# Shaping an antibody interface against RelE

The surface this antibody Fv covers on RelE, the toxin of a bacterial addiction module, is made mostly of loops and strands, with tyrosines and leucines set among charged side chains.

Target sequence: MYMAWRIEYSAEAFATLRRIPANLARTIRGKVERLAADPYAPNNNVRALKGRSGYRLRVGNWRVLYELRGDALLVHVMAVAPRGGAYD

Starting design: VH: QVQLVQSGAEVKKPGSSVKVSCKASGGNFRSKLVHWVRQAPGQGLEYLGYIDIYFGQANYNEKFKGRVTITADKSTSTAYMELSSLRSEDTAVYYCARLVATPSGTVTLYWGQGTMVTVSS VL: DVVMTQSPLSLPVTLGQPASISCRSSQSLVSSYGINYLYWFQQRPGQSPRRLIYKASNRDSGVPDRFSGSGSGTDFTLKISRVEAEDVGVYYCMQFDQTLWTFGQGTKLEIK

Backbone model:
Amino acid sequence: MYMAWRIEYSAEAFATLRRIPANLARTIRGKVERLAADPYAPNNNVRALKGRSGYRLRVGNWRVLYELRGDALLVHVMAVAPRGGAYD
Amino acid sequence: QVQLVQSGAEVKKPGSSVKVSCKASGGNFRSKLVHWVRQAPGQGLEYLGYIDIYFGQANYNEKFKGRVTITADKSTSTAYMELSSLRSEDTAVYYCARLVATPSGTVTLYWGQGTMVTVSS
Amino acid sequence: DVVMTQSPLSLPVTLGQPASISCRSSQSLVSSYGINYLYWFQQRPGQSPRRLIYKASNRDSGVPDRFSGSGSGTDFTLKISRVEAEDVGVYYCMQFDQTLWTFGQGTKLEIK
Repeated sequence: MYMAWRIEYSAEAFATLRRIPANLARTIRGKVERLAADPYAPNNNVRALKGRSGYRLRVGNWRVLYELRGDALLVHVMAVAPRGGAYD
Repeated sequence: QVQLVQSGAEVKKPGSSVKVSCKASGGNFRSKLVHWVRQAPGQGLEYLGYIDIYFGQANYNEKFKGRVTITADKSTSTAYMELSSLRSEDTAVYYCARLVATPSGTVTLYWGQGTMVTVSS
Repeated sequence: DVVMTQSPLSLPVTLGQPASISCRSSQSLVSSYGINYLYWFQQRPGQSPRRLIYKASNRDSGVPDRFSGSGSGTDFTLKISRVEAEDVGVYYCMQFDQTLWTFGQGTKLEIK
């Protein structure tokens, strides 16, 4: 059994999580924590971003945009945005 | 037992290309990033870039963009670094490196044995 | 582009005496979570590099406790409390911006 990856949220992602309903924010954080247990575990909600570095995790109608900093075993959450937003 | 095994030494002419492989075996590679670093004789370490072998995304040091291509074969746990338009200053030992996790949850950085690439006319 | 500058580049040391190597980054390496993404590597003659210190101050597995790292932001130091013969080699600091690495020039440690 291996330790989970660390999670860091950008200022933008953190601000979004404070702005949305608390139950939704808890759900998104929980999904990110599950992702961080093994970011390479099979997950139909994960895709690599096109034309840029990073990945997105689908959580209902929301997207979590993140990068994997493997040398630090770090999941860096860059943004949390609704489907069809600027990061789609 | 953990191994990062690189392809053998190469002698190349200026203007040609070289492709160095790095195959991982034995052990748990928690990070899927494969890093490429080179070292010219008597010189310091120079970073080329990396690939995430699971997702296929590569990123390059800007100095080498346009000449370096890093690819991977996920099914064989092998990464490749190809350097084109070779010059004499590209003569170096080329290394791959990866993080290896232990069952206790600690990690260490493991390096391949190095591949000497000599560019001469 | 992040530039890593080491000092000194050549470090002759008497056995048993301390050694100190400085690394300066052109950009801050500390995250908003207080983590410094700065690493120290050792390369003994004829060998592949070996990571000594990760995240500025953490010794890697199997690294003797005479090695210690310190610093934050832009200024970092590697110290060897008592230099031994096996410590001969070149020492590099390294940062990564996102996932790209930048090495310092190296500091060659020699026994005088």

HC and LC denote the antibody's heavy and light chains, each numbered sequentially rather than by an antibody scheme. All structures and outcomes here are computational predictions, not laboratory measurements. Each round compares one swap with the parent sequence, the best design so far, which changes only when a swap is carried forward.

## Round 1

What does LC p.Asp97Ile do in CDR-L3?

Result: The variant ranks higher and is carried forward. Aspartate has no steady contact with the target, whereas isoleucine hydrogen-bonds through its backbone to RelE Arg69. LC Tyr39 gains a bond to the RelE Asp71 backbone, though LC Phe96 stops touching RelE Arg69. The side chain may help indirectly, by settling the loop.

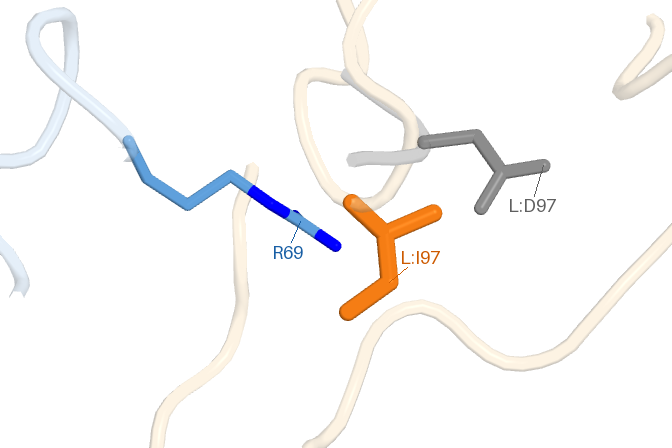
LC p.Asp97Ile beside RelE Arg69, with the old side chain gray, the new one orange and the target blue. Here and below, any dashes link polar atoms that lie close in one sampled model; the discussion ignores those that don't recur across predictions.

## Round 2

How does HC p.Lys32Ala fare in CDR-H1?

Result: Predicted affinity is far lower. Lysine rests against RelE Tyr40, while alanine only grazes RelE Arg69, Asp71 and Ala72 in a different pose. The long side chain may help set the antibody's orientation.

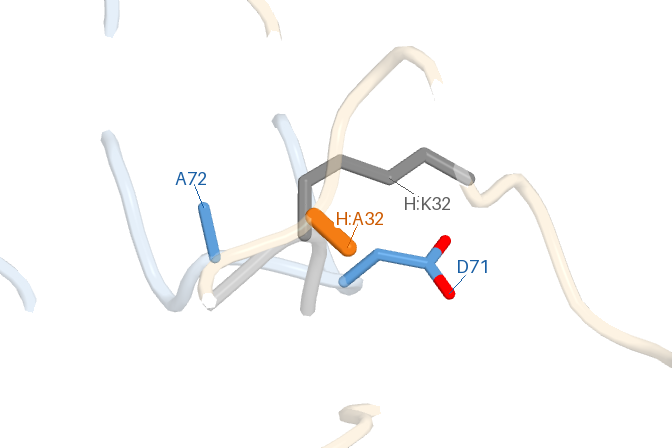
HC p.Lys32Ala near RelE Asp71 and Ala72, with the old binder laid onto the new pose.

## Round 3

What comes of adding a charge to CDR-L1 with LC p.Ile35Glu?

Result: The swap is predicted to diminish binding. Isoleucine only brushes RelE Arg6 and Glu8, and glutamate forms a salt bridge with that arginine. The cost of shedding water, or repulsion from RelE Glu8, may outweigh the bridge.

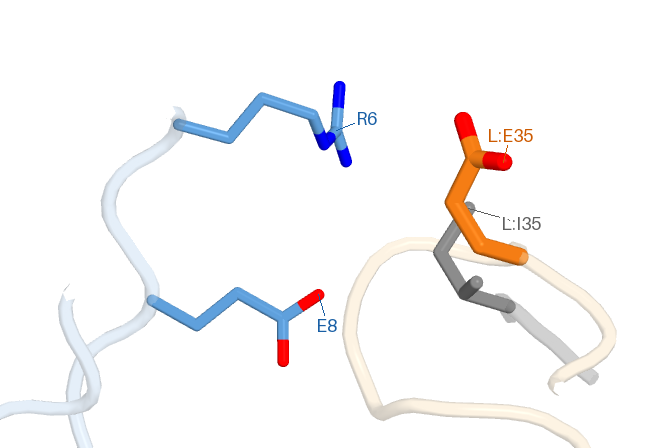
LC p.Ile35Glu with RelE Arg6 and Glu8.

## Round 4

How does the interface respond to HC p.Lys32Trp?

Result: This variant ranks far lower. Where lysine lies against RelE Tyr40, tryptophan leaves the complex without a reliable pose. Bulk could be the problem, but no contacts are available to confirm it.

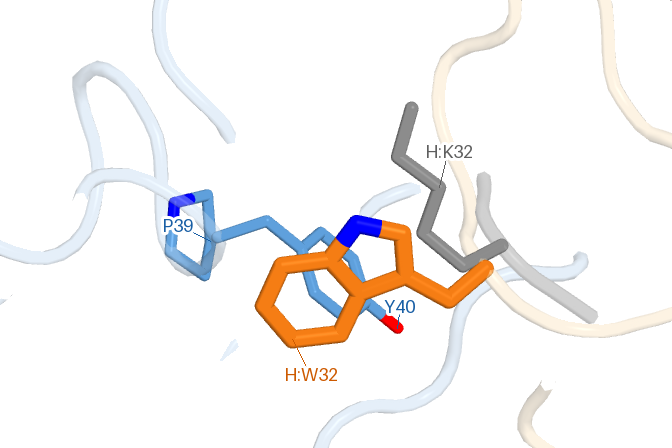
HC p.Lys32Trp laid onto the earlier pose, near RelE Pro39 and Tyr40.

## Round 5

What about a smaller aromatic, HC p.Lys32Tyr?

Result: It is expected to be a much weaker binder. Like lysine, tyrosine touches RelE Tyr40. HC Phe55 and Gln57 even gain contact with RelE Ala48, and LC Thr99 with RelE Glu67, so the contacts do not explain the drop.

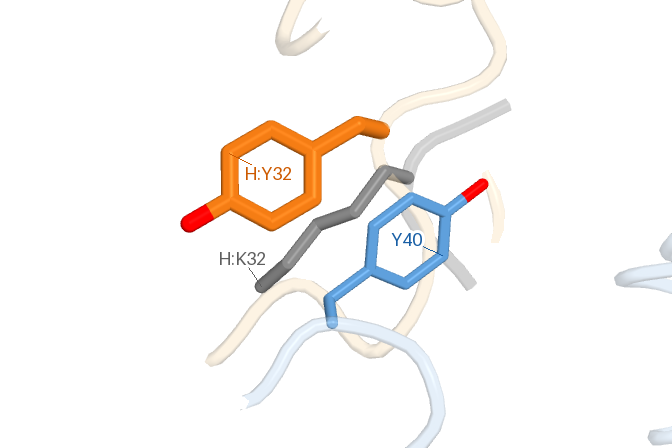
HC p.Lys32Tyr beside RelE Tyr40.

## Round 6

What happens in CDR-H3 with HC p.Leu99Tyr?

Result: The swap is predicted to boost binding greatly and joins the parent sequence. Leucine meets RelE Asp71, while tyrosine also covers RelE Gly70. Glycine leaves the backbone exposed, which probably suits a flat ring.

Elsewhere, HC Asp52 gains packing against RelE Tyr55, and HC Phe55 and Gln57 against RelE Ala48. HC Ser31, LC Tyr39 and LC Thr99 lose contacts along RelE Arg69 to Asp71.

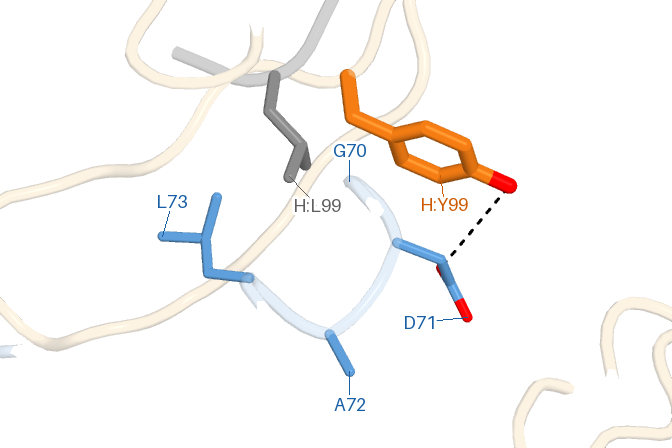
HC p.Leu99Tyr with RelE Gly70, Asp71, Ala72 and Leu73.

## Round 7

What follows when LC p.Ser31Ala removes a CDR-L1 hydroxyl?

Result: Predicted affinity is about the same, and the parent sequence keeps serine. Its hydrogen bond to RelE Glu8 disappears, and alanine makes no steady contact. LC Tyr33 trades a bond to the RelE Tyr9 backbone for packing against RelE Leu74 and His76, one of several shifts that may balance out.

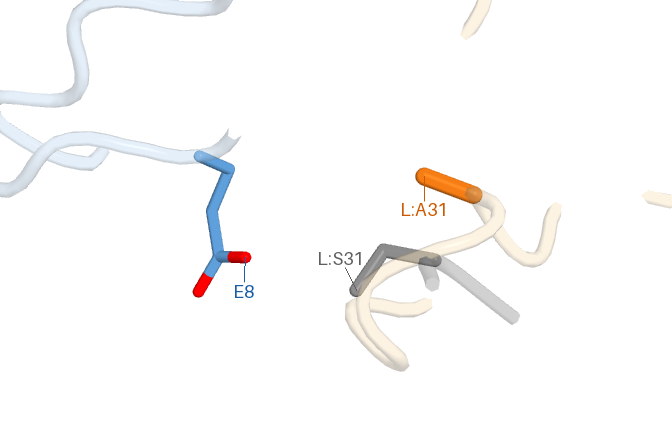
LC p.Ser31Ala beside RelE Glu8.

## Round 8

How does a long, uncharged side chain fare in HC p.Lys32Met?

Result: It is predicted to destabilize the complex severely. Methionine preserves the contact with RelE Tyr40, although HC Pro103 parts from RelE Tyr2. Length alone seems insufficient, suggesting a role for lysine's positive charge.

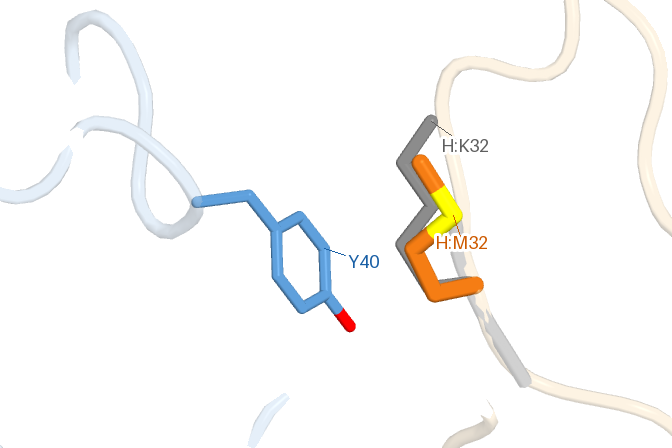
HC p.Lys32Met next to RelE Tyr40.

## Round 9

What does HC p.Phe55Ile change in CDR-H2?

Result: The design ranks far lower. Phenylalanine spans RelE Tyr40, Val46, Ala48 and Tyr55, but isoleucine reaches only the last two. HC Asp52 also loses its hold on RelE Tyr40. Despite new contacts from HC Tyr54, a branched side chain apparently cannot replace the broad ring.

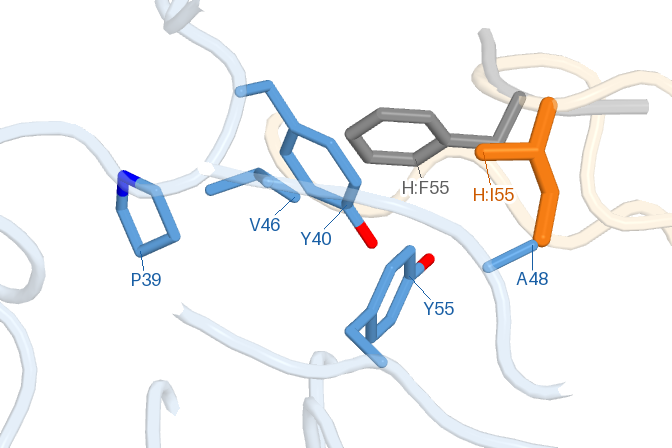
HC p.Phe55Ile among RelE Tyr40, Val46, Ala48 and Tyr55.

## Round 10

Where does LC p.Tyr37Asp, in CDR-L1, leave the design?

Result: A much weaker binder is expected. Tyrosine hydrogen-bonds to RelE Glu8 and leans on RelE Arg69. Aspartate instead forms a salt bridge with that arginine, while CDR-H3 loses contacts with RelE Leu73 and Tyr2. The charge pair seems a poor substitute for tyrosine's reach.

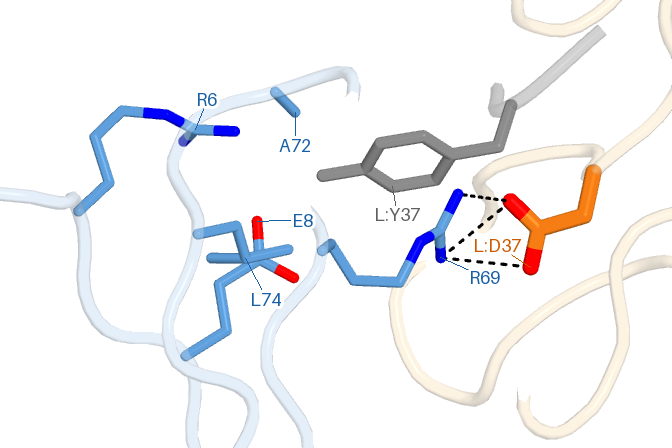
LC p.Tyr37Asp with RelE Arg6, Glu8 and Arg69.

## Round 11

What is the effect of HC p.Arg30Gly in CDR-H1?

Result: Predicted affinity is much lower. Arginine lies against RelE Tyr2 and Leu73 and hydrogen-bonds to the backbone of RelE Met3 and Ala37. Glycine hardly reaches the target. HC Phe29 picks up RelE Tyr2, but that appears too little to compensate.

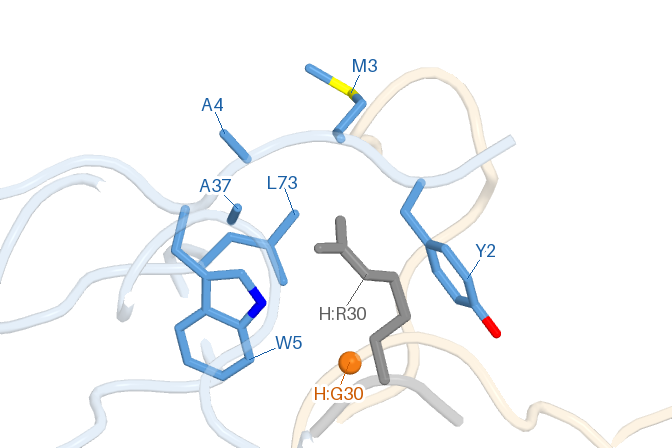
HC p.Arg30Gly among RelE Tyr2, Met3, Ala37 and Leu73.

## Round 12

How does CDR-H2 take HC p.Asp52Gly?

Result: The variant ranks far below the parent sequence. Aspartate nestles against RelE Tyr40 and Tyr55 and hydrogen-bonds to both. With glycine, no dependable pose emerges, suggesting that the carboxylate anchors this loop.

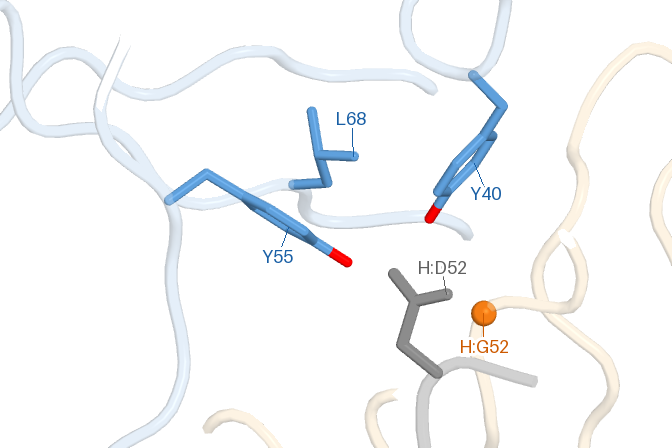
HC p.Asp52Gly with RelE Tyr40, Tyr55 and Leu68.

## Round 13

What does an aromatic ring do in HC p.Arg30Phe?

Result: The swap is predicted to diminish binding sharply. Phenylalanine retains the packing against RelE Tyr2 and Leu73 but cannot donate arginine's hydrogen bonds to the target backbone. HC Asp52, Gln57 and Ala101 lose contacts too. As with glycine, the missing polar tip is a likely cause.

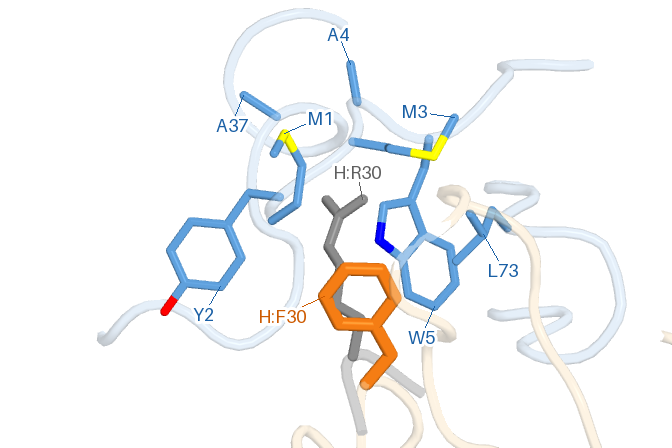
HC p.Arg30Phe near RelE Tyr2, Met3, Ala37 and Leu73.

## Round 14

How does a neutral amide fare in LC p.Tyr37Gln?

Result: Predicted affinity is lower. Glutamine gives up tyrosine's bond to RelE Glu8 and only skims RelE Arg69 and Asp71, while LC Tyr33 loses hold of RelE Tyr9. Together with the aspartate variant, this suggests a preference for the ring and its hydroxyl.

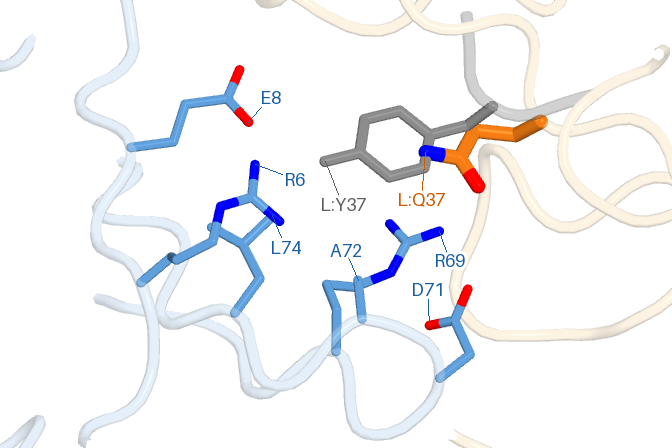
LC p.Tyr37Gln with RelE Glu8, Arg69 and Asp71.

## Round 15

What comes of a branched side chain, HC p.Lys32Val?

Result: It ranks far lower. Lysine's contact with RelE Tyr40 gives way to an uncertain pose. Every replacement tried here removes the positive charge, a plausible though unproven common cause.

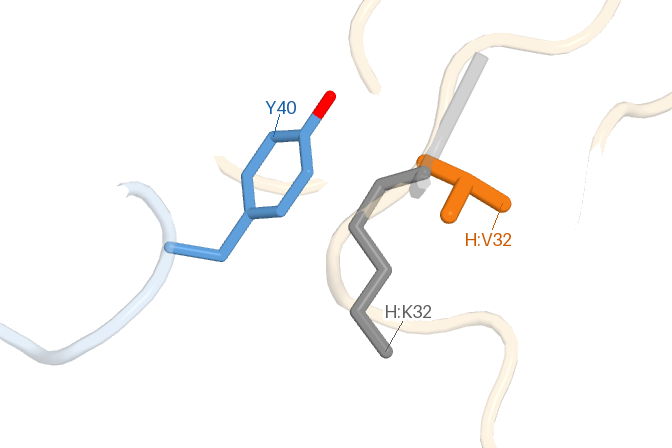
HC p.Lys32Val near RelE Tyr40.

## Round 16

What does HC p.Gln57Trp bring to CDR-H2?

Result: It is predicted to destabilize the complex greatly. Glutamine touches RelE Ala48 and Ser53 and hydrogen-bonds to the backbone of RelE Leu49, Arg52 and Gly54. Tryptophan finds no lasting contact, and HC Asp52 and Phe55 lose some packing. This target loop seems to suit a slim amide that can both donate and accept bonds.

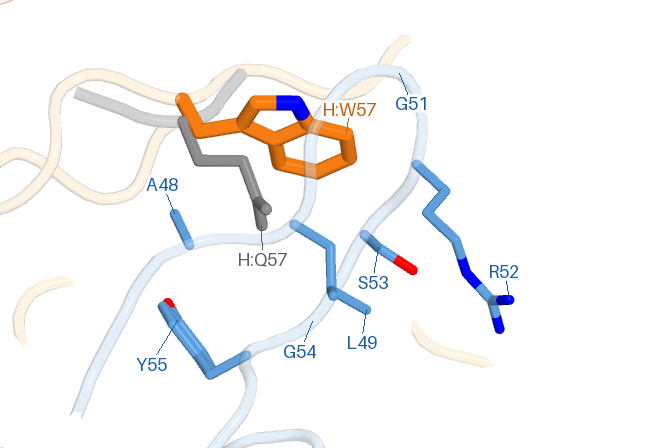
HC p.Gln57Trp beside RelE Ala48, Leu49, Arg52, Ser53 and Gly54.

## Round 17

What follows when LC p.Phe96Tyr adds a hydroxyl to CDR-L3?

Result: The variant is expected to be a stronger binder and is carried forward. Tyrosine keeps phenylalanine's backbone bond to RelE Arg69 and its packing against RelE Arg69 and Asp71. It adds a hydrogen bond to the RelE Gly70 backbone, probably the source of the gain. LC Tyr37 also settles against RelE Glu8.

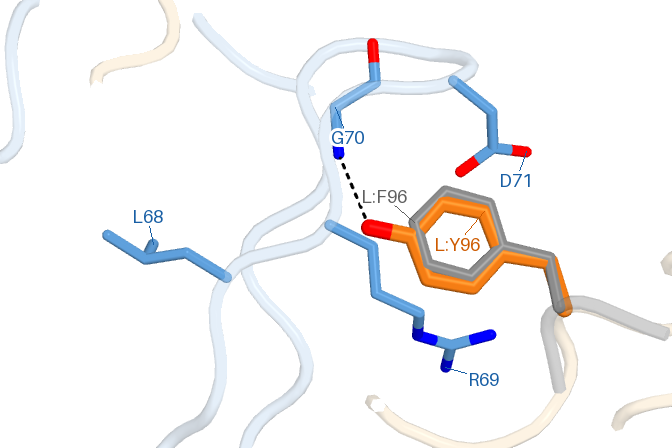
LC p.Phe96Tyr with RelE Leu68, Arg69, Gly70 and Asp71.

## What does RelE want from a binder?

The best design combines LC p.Asp97Ile, HC p.Leu99Tyr and LC p.Phe96Tyr, and it ranks far higher than the start.

Final design: VH: QVQLVQSGAEVKKPGSSVKVSCKASGGNFRSKLVHWVRQAPGQGLEYLGYIDIYFGQANYNEKFKGRVTITADKSTSTAYMELSSLRSEDTAVYYCARYVATPSGTVTLYWGQGTMVTVSS VL: DVVMTQSPLSLPVTLGQPASISCRSSQSLVSSYGINYLYWFQQRPGQSPRRLIYKASNRDSGVPDRFSGSGSGTDFTLKISRVEAEDVGVYYCMQYIQTLWTFGQGTKLEIK

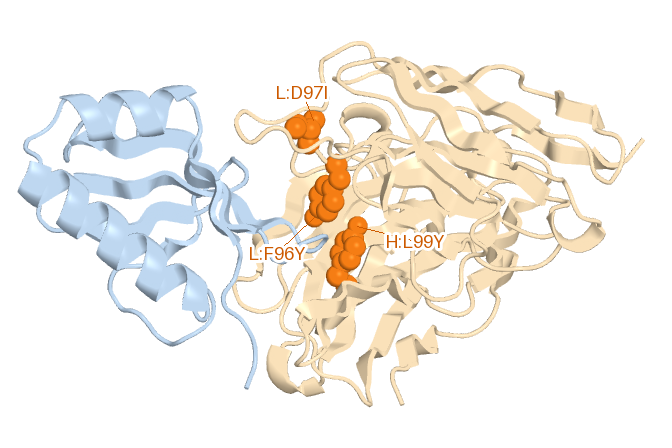
The final complex, with RelE pale blue, the antibody pale orange and the side chains that differ from the start as orange spheres.

Along RelE Arg69 to Asp71, the predictions favor tyrosines at HC 99 and LC 96, with isoleucine over aspartate at LC 97. Around RelE Tyr40 and Tyr55, they favor lysine at HC 32, a hydrogen-bonding aspartate at HC 52 and an aromatic ring at HC 55. Exposed target backbone is best met by the polar tips of HC Arg30 and Gln57. Near RelE Glu8, LC Tyr37 is worth keeping, while the LC Ser31 hydroxyl appears dispensable.

The predictions argue against trimming these anchors, exchanging their polar ends for hydrophobic bulk, or placing acids at LC 35 and 37, where even a new salt bridge comes with lower predicted affinity.